User: The target is a LuxR family transcriptional regulator from Klebsiella.

Target sequence: MVILIFPFSQHRVSGEGAYARNKLQALSEQEIIVLRHLLEGASNFHIAAKMDISSKTVSTYKSRLMKKLNCQTLVELIGFANKFRIDESFISD

Starting binder: PSPSELRAEAIRMFRIMFMLIEARIRFRIRAAKARGAPPSEVRRLERKLARVQTRYEAKLARMEAQ

Folding the sequences together gives this model.
């Protein structure tokens, strides 16, 4: 079956989930990579090493993605990620 | 947008959402190891990661096979 807009109906449960997905679409590729590492628990130093960029550049990407997602703390960033239902409901099909 | 462009965007978003899920599970594994959690707890999380990765690959393949 061809799914043209969203791969699975279970991702359309909540209006906040759709709003969060729209914000995620605004991130650049580098900002998404930094977001992934932040959610893995990596420090700015570790992220800089993995991406082969300066810690200052990591801080810039981090600041930009946090602003785009309207988050000021790591706790808020984790909360944003939960709005995708990216835990049990996403993996259960 | 064309049908192929809509599919590509859906696949991109699916891959990003999976990357975030994977990152959270990997964090939980690392944190459990750092606090000396029982080996059974770590193994449970590792099995969850494998299941999520397997489900991701299967769903991605279905999305790409239109």

Reply: All structures and outcomes discussed here are computed predictions, plausible but unverified by measurement.

User: Up, down, or flat: predicted binding after R24I in the binder?

Reply: Down, in the prediction. Arg24, on the binder's first helix, rests against the target's Leu39 and Ile78. Isoleucine meets Ala81 and Asn82 instead, the binder shifts, and its Arg55 loses a hydrogen bond to the backbone of target Ile91. The starting binder remains the parent sequence, the one each change is made on and compared with.

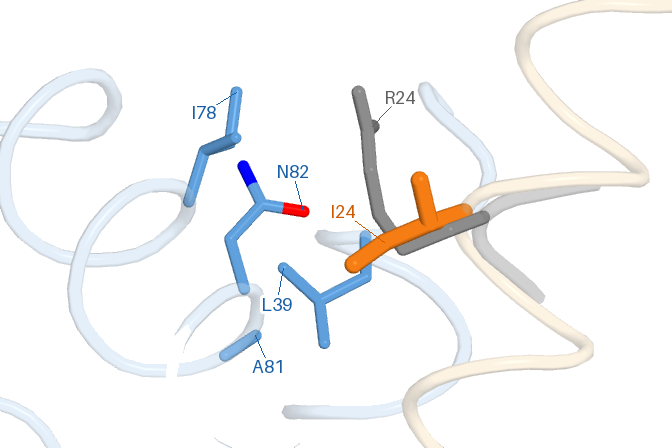
R24I, with the old side chain gray, the new one orange, and target Leu39, Ile78, Ala81 and Asn82 blue. These views use one predicted model apiece and draw its polar contacts as dashes; some don't hold up in repeat predictions, and the text doesn't count them.

User: What would you expect F27K to do to binding strength, if anything?

Reply: I would expect it to weaken binding greatly. Phe27, on the binder's first helix, lies against target Glu40 and Gly41. Lysine might seem a good partner for that glutamate, but the variant has no reliable bound arrangement, suggesting that the flat ring matters more than an opposite charge.

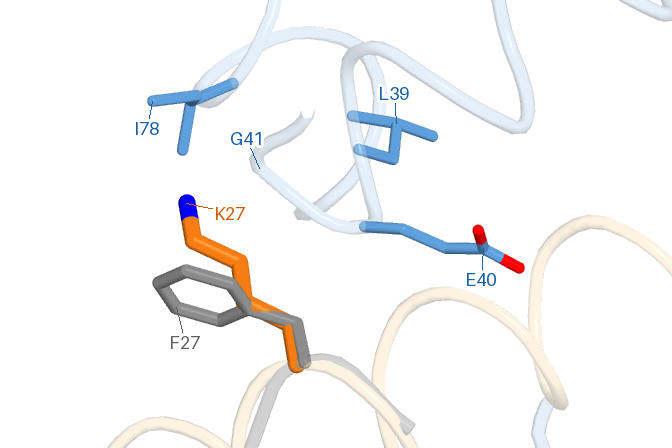
F27K beside target Leu39, Glu40, Gly41 and Ile78.

User: Does R24M leave the predicted affinity intact?

Reply: Yes, it is predicted to be about the same. Methionine keeps arginine's contacts with target Leu39 and Ile78 and adds Ala81, although the binder shifts. A long, flexible chain may therefore count for more here than charge. The parent sequence keeps arginine.

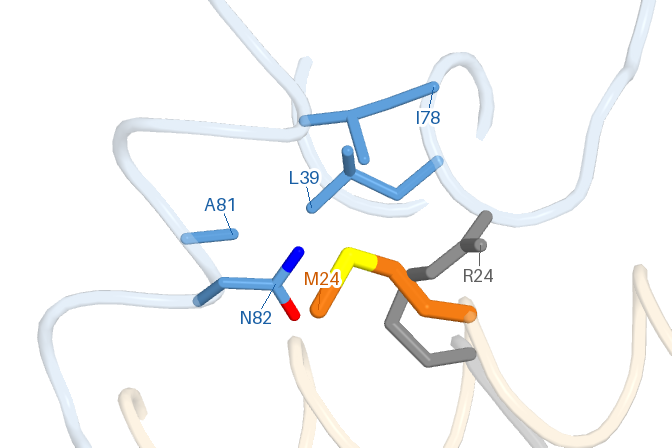
R24M among target Leu39, Ile78, Ala81 and Asn82.

User: Should the K59F variant be considered a downgrade from the parent sequence?

Reply: Yes, a predicted downgrade. Lys59, on the binder's second helix, only grazes target Phe8 and Asp93, whereas phenylalanine settles against Ile5 and Phe6. Other contacts form too, but binder Arg24 loses target Ile78 and binder Arg55 loses target Ile91. Those losses may outweigh the gains.

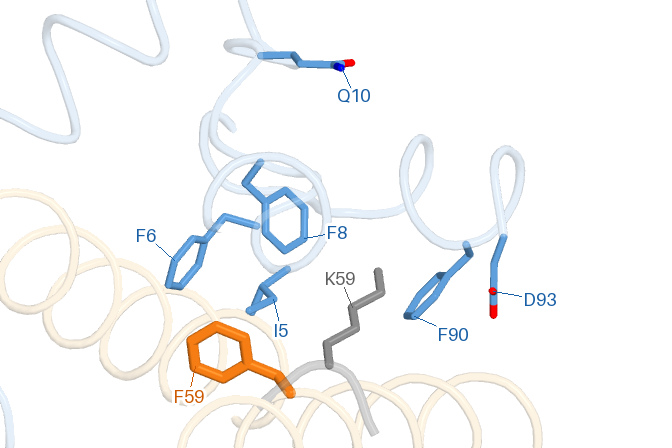
K59F near target Ile5, Phe6, Phe8 and Asp93.

User: After K48I, is modelled binding up, down, or flat?

Reply: Flat, as modelled. Lys48, on the binder's second helix, brushes target Glu88 and Ile91. Isoleucine sits more firmly on Ile91, but the binder moves and its Arg24 loses target Ile78, perhaps an even trade. The change is not kept.

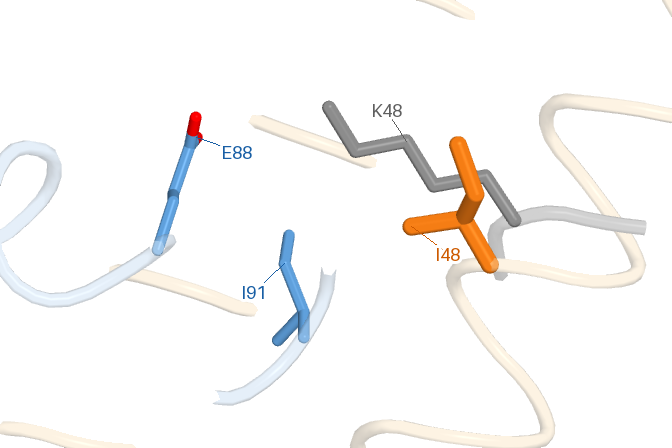
K48I with target Glu88 and Ile91.

User: What effect on binding would you expect from L20I?

Reply: A large predicted strengthening. Leu20, on the binder's first helix, touches the target's Leu24, Leu35 and Leu39. Isoleucine keeps these and also reaches Ala81 and Phe84, while binder Phe14 picks up target Ile91. Leucine and isoleucine are the same size, so branching nearer the backbone probably fits this hydrophobic patch better. This variant becomes the parent sequence.

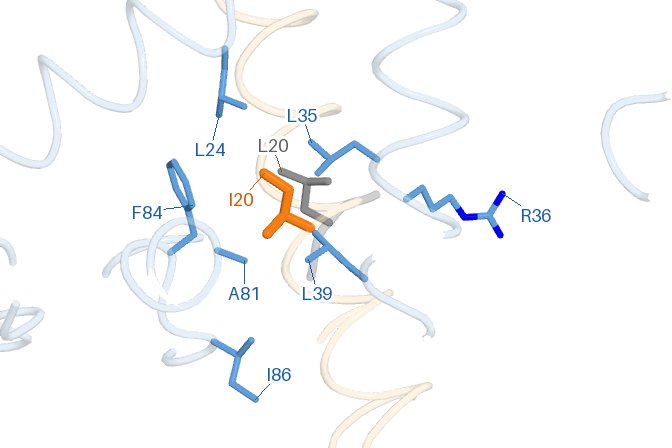
L20I among target Leu24, Leu35, Leu39, Ala81 and Phe84.

User: Does predicted affinity hold steady with I20V?

Reply: No, it is predicted to drop sharply. Valine touches target Leu39, Ala81 and Ile86 but gives up Leu24, Leu35 and Phe84. It branches like isoleucine yet is a carbon shorter, apparently too small to span the patch.

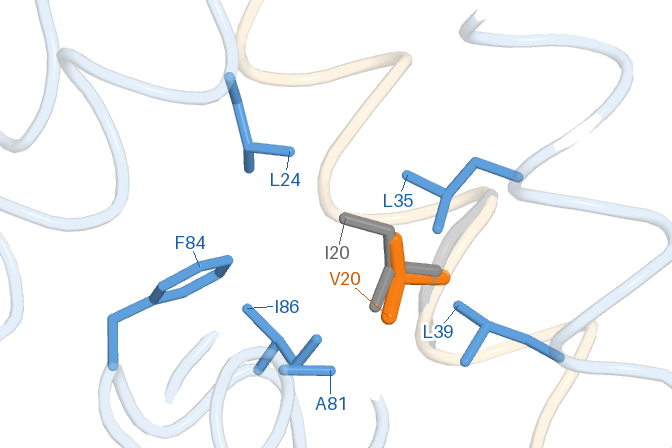
I20V among target Leu24, Leu35, Leu39, Ala81, Phe84 and Ile86.

User: Is F27I a step down from the parent sequence?

Reply: Yes, a large one in the prediction. With the ring gone from target Glu40 and Gly41, the binder cannot be placed with confidence. Isoleucine fails as lysine does, so hydrophobicity alone seems insufficient. An aromatic face probably suits the backbone that glycine leaves exposed.

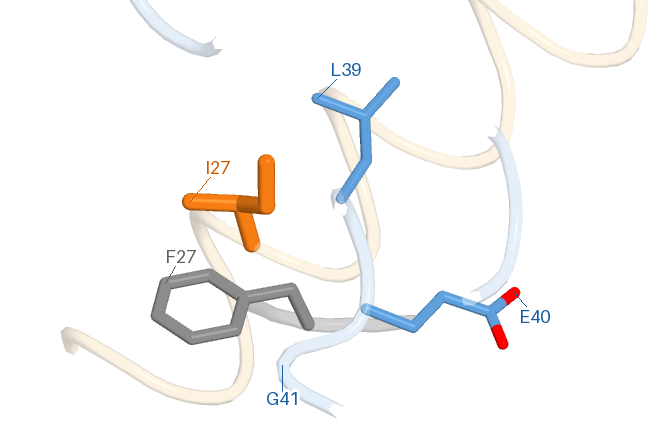
F27I beside target Leu39, Glu40 and Gly41.

User: Up, down, or flat: expected binding after K48R?

Reply: Flat is the expectation. The binder's Lys48 now just skims target Ile86, and arginine finds no lasting partner. A hydrogen bond appears between binder Arg24 and target Asn82 without evident benefit, and lysine stays.

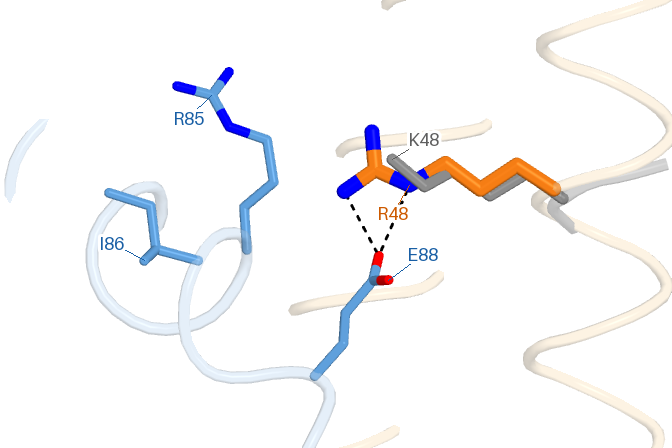
K48R near target Arg85, Ile86 and Glu88.

User: What, if anything, should I expect I21V to do to binding?

Reply: Next to nothing is predicted. Ile21, on the binder's first helix, contacts target Phe84, Ile86 and Phe90, and valine keeps all but Phe90. The same trimming that is costly at binder position 20 is tolerated here, though not adopted.

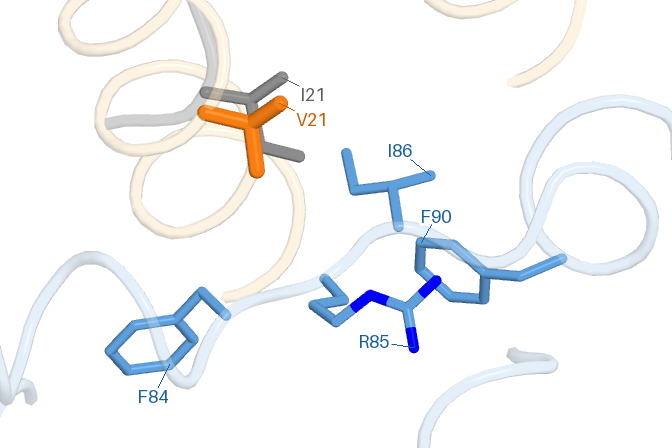
I21V with target Phe84, Ile86 and Phe90.

User: Does R24V preserve the computed affinity?

Reply: No, computed affinity falls steeply. In the parent sequence, Arg24 lies along target Leu39, Ile78 and Ala81 and donates a hydrogen bond to the Leu39 backbone. Valine, seemingly too short, makes only glancing contact with Ala81 and Asn82. The binder also shifts, and its Ile20 loses target Phe84.

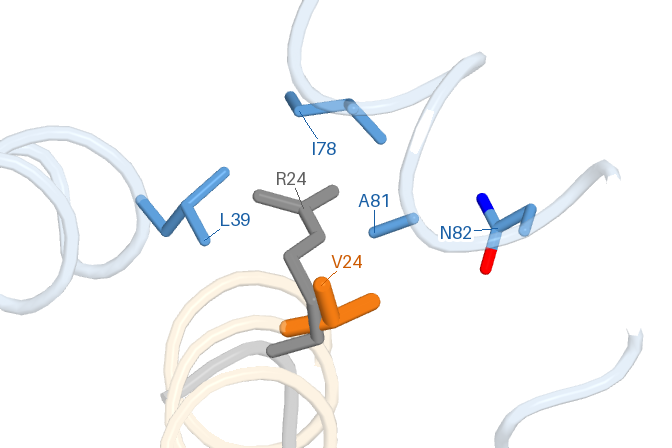
R24V among target Leu39, Ile78, Ala81 and Asn82.

User: Would the R24F variant count as a downgrade?

Reply: Yes, it is predicted to be worse. The ring contacts target Ile78, Ala81, Asn82 and Arg85, but both the packing and the hydrogen bond with Leu39 disappear. Touching new residues evidently does not make up for leaving that one.

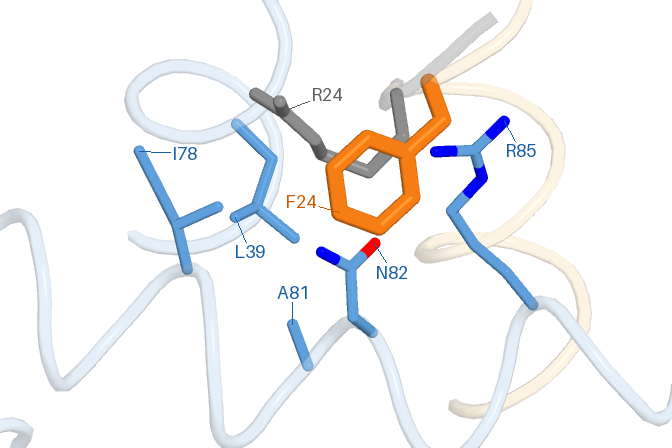
R24F among target Leu39, Ile78, Ala81, Asn82 and Arg85.

User: Does I20P send predicted binding up or down, or leave it flat?

Reply: Far down, by prediction. Isoleucine contacts target Leu24, Leu35, Leu39, Ala81 and Phe84, while proline yields no dependable complex. Proline lacks the backbone hydrogen that a helix uses for bonding, so it likely distorts the first helix as well as underfilling the patch.

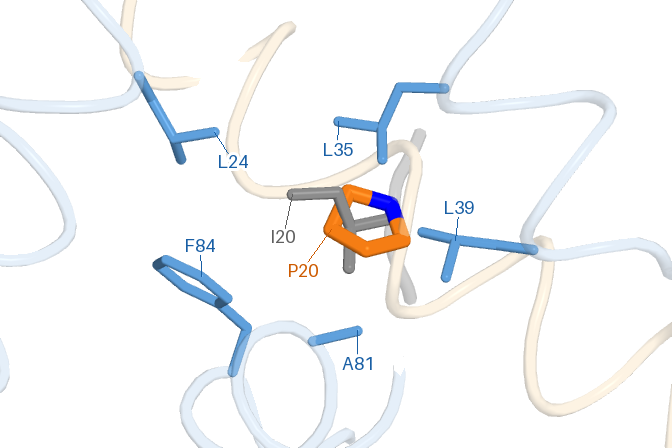
I20P laid onto the parent sequence's pose, with target Leu24, Leu35, Leu39, Ala81 and Phe84.

User: How would you expect R55S to affect binding strength?

Reply: I would expect little difference. Arg55, on the binder's second helix, leans on target Glu88 and forms a salt bridge with it. Serine makes no persistent contact, and binder Ile21 loses target Phe90. The salt bridge thus appears dispensable, though the parent sequence retains arginine.

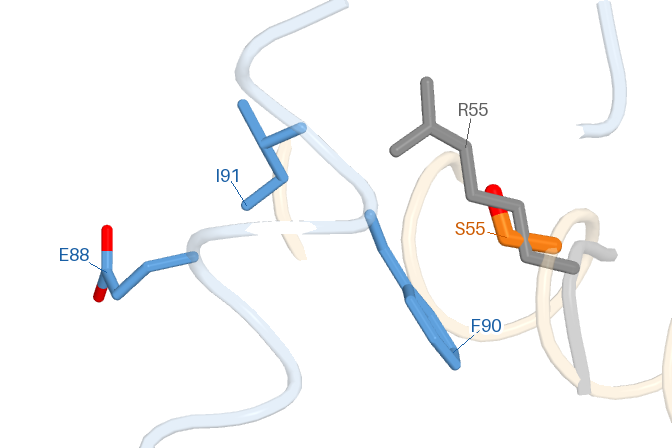
R55S near target Glu88, Phe90 and Ile91.

User: Does M13L leave the modelled affinity where it is?

Reply: No, modelled affinity increases. At this site on the binder's first helix, leucine touches the same target residues as methionine: Arg21, Leu24 and Gln25. Nearby, the backbone of binder Glu9 gains a hydrogen bond to target Gln25, as does binder Arg12. The less flexible leucine may seat this end of the helix better. The parent sequence now carries M13L/L20I.

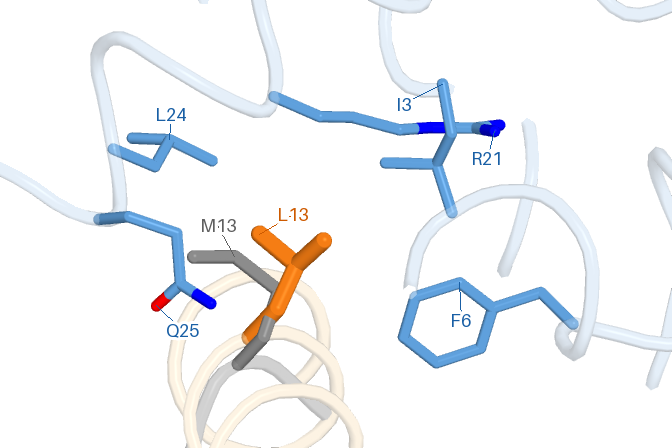
M13L beside target Arg21, Leu24 and Gln25.

User: Should R24W be considered a downgrade from that parent sequence?

Reply: Yes, a large predicted downgrade. Tryptophan rests on target Ile78 and Asn82 and hydrogen bonds to the latter, but abandons arginine's hold on Leu39. The new bonds from binder Glu9 and Arg12 to target Gln25 also vanish, so its bulk may disturb the fit along the helix.

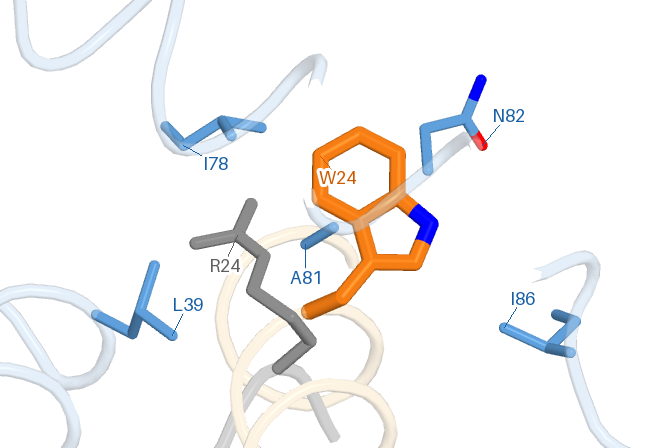
R24W among target Leu39, Ile78, Ala81 and Asn82.

User: Up, down, or flat: computed binding after A23L?

Reply: Computed binding is far down. Ala23, on the binder's first helix, sits against target Leu39. With leucine there is no trustworthy bound structure to inspect, but a likely reason is that the larger side chain has no room.

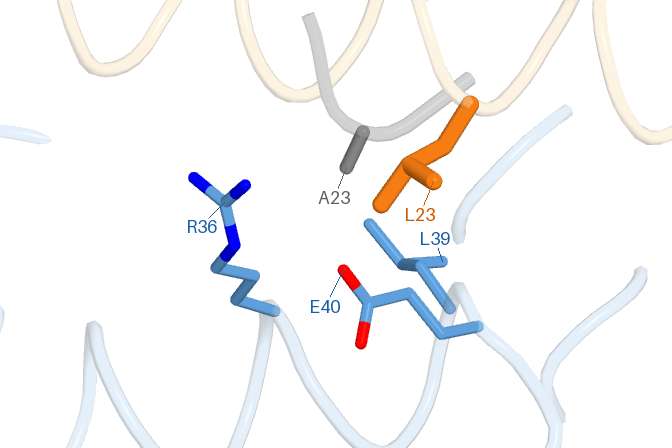
A23L facing target Arg36, Leu39 and Glu40.

User: What would you predict I21H does to binding?

Reply: Essentially nothing, by prediction. The binder's Ile21 is by now only in light contact with target Phe84 and Ile86. Histidine lies against Arg85 and Ile86 and hydrogen bonds to the Ile86 backbone. These added contacts do not explain the level result, and the change is not kept.

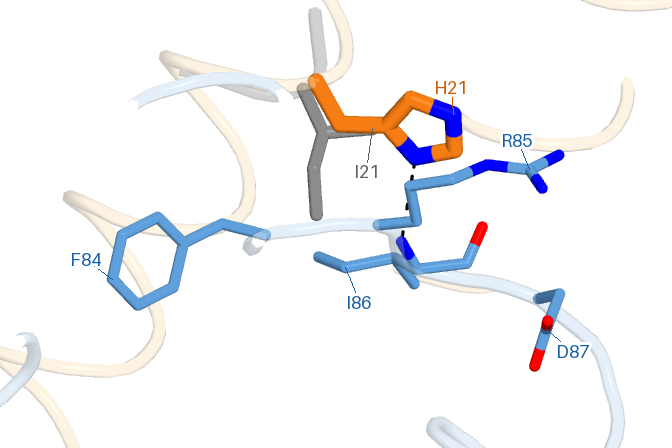
I21H with target Phe84, Arg85, Ile86 and Asp87.

User: Is affinity expected to stay intact with A23V?

Reply: No, it is expected to drop. Valine adds target Arg36 and Glu40 to alanine's contact with Leu39. However, binder Arg24 loses its packing and hydrogen bond with that leucine, and binder Arg12 loses a hydrogen bond to target Gln25. Together with A23L, this suggests that extra bulk here crowds out useful neighbouring contacts.

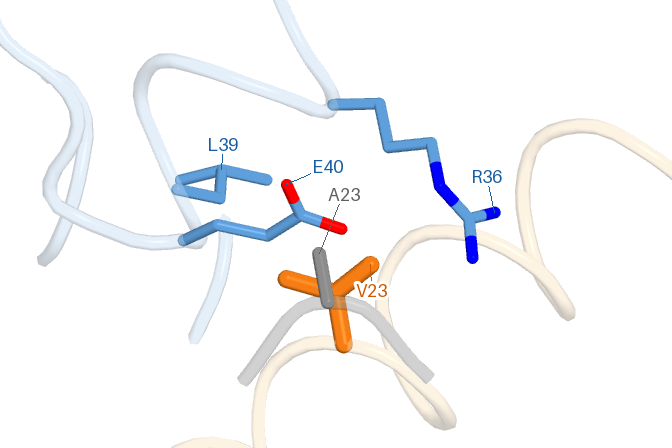
A23V facing target Arg36, Leu39 and Glu40.

User: Which design is best overall?

Reply: The M13L/L20I variant, which is predicted to bind far better than the starting binder and has a confidently modelled interface.

Its sequence: PSPSELRAEAIRLFRIMFMIIEARIRFRIRAAKARGAPPSEVRRLERKLARVQTRYEAKLARMEAQ

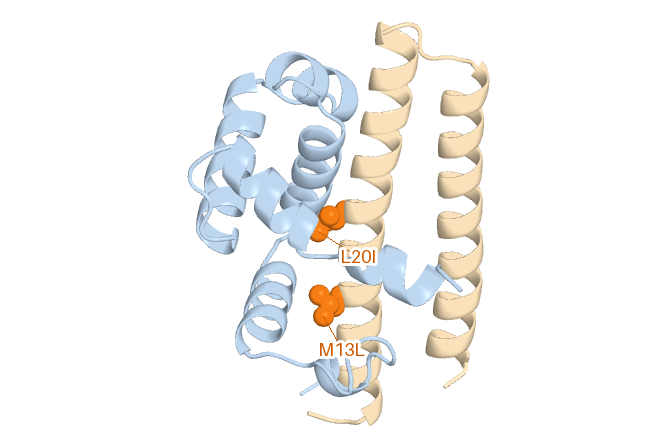
The whole final complex, with the target pale blue, the binder pale orange, and the changed side chains Leu13 and Ile20 as orange spheres.

User: What does this target want from a binder?

Reply: The predictions favor a helix that lays closely fitted hydrophobic side chains across the target's Leu24, Ile32, Leu35, Leu39 and Ala81. Binder position 20 does best with isoleucine, and position 13 prefers leucine to methionine. Position 23 favors a small alanine, and position 27 a phenylalanine ring over target Glu40 and Gly41. Binder position 24 favors a long, flexible chain that reaches target Leu39: arginine, or methionine, which does about as well in the starting binder.

Around these, the binder's Phe14, Ile16, Met17, Met19 and Arg26 add packing, Glu9, Arg12 and Arg30 supply hydrogen bonds, and Arg12 forms a salt bridge with target Glu29, though no variant tests them. Binder positions 21, 48 and 55 tolerate the changes tried without improving.

The predictions argue against valine or proline at binder position 20, added bulk at 23, branched or aromatic replacements at 24, loss of the ring at 27, and phenylalanine at 59. They favor refining the fit of the first helix over adding contacts that displace the ones it already makes.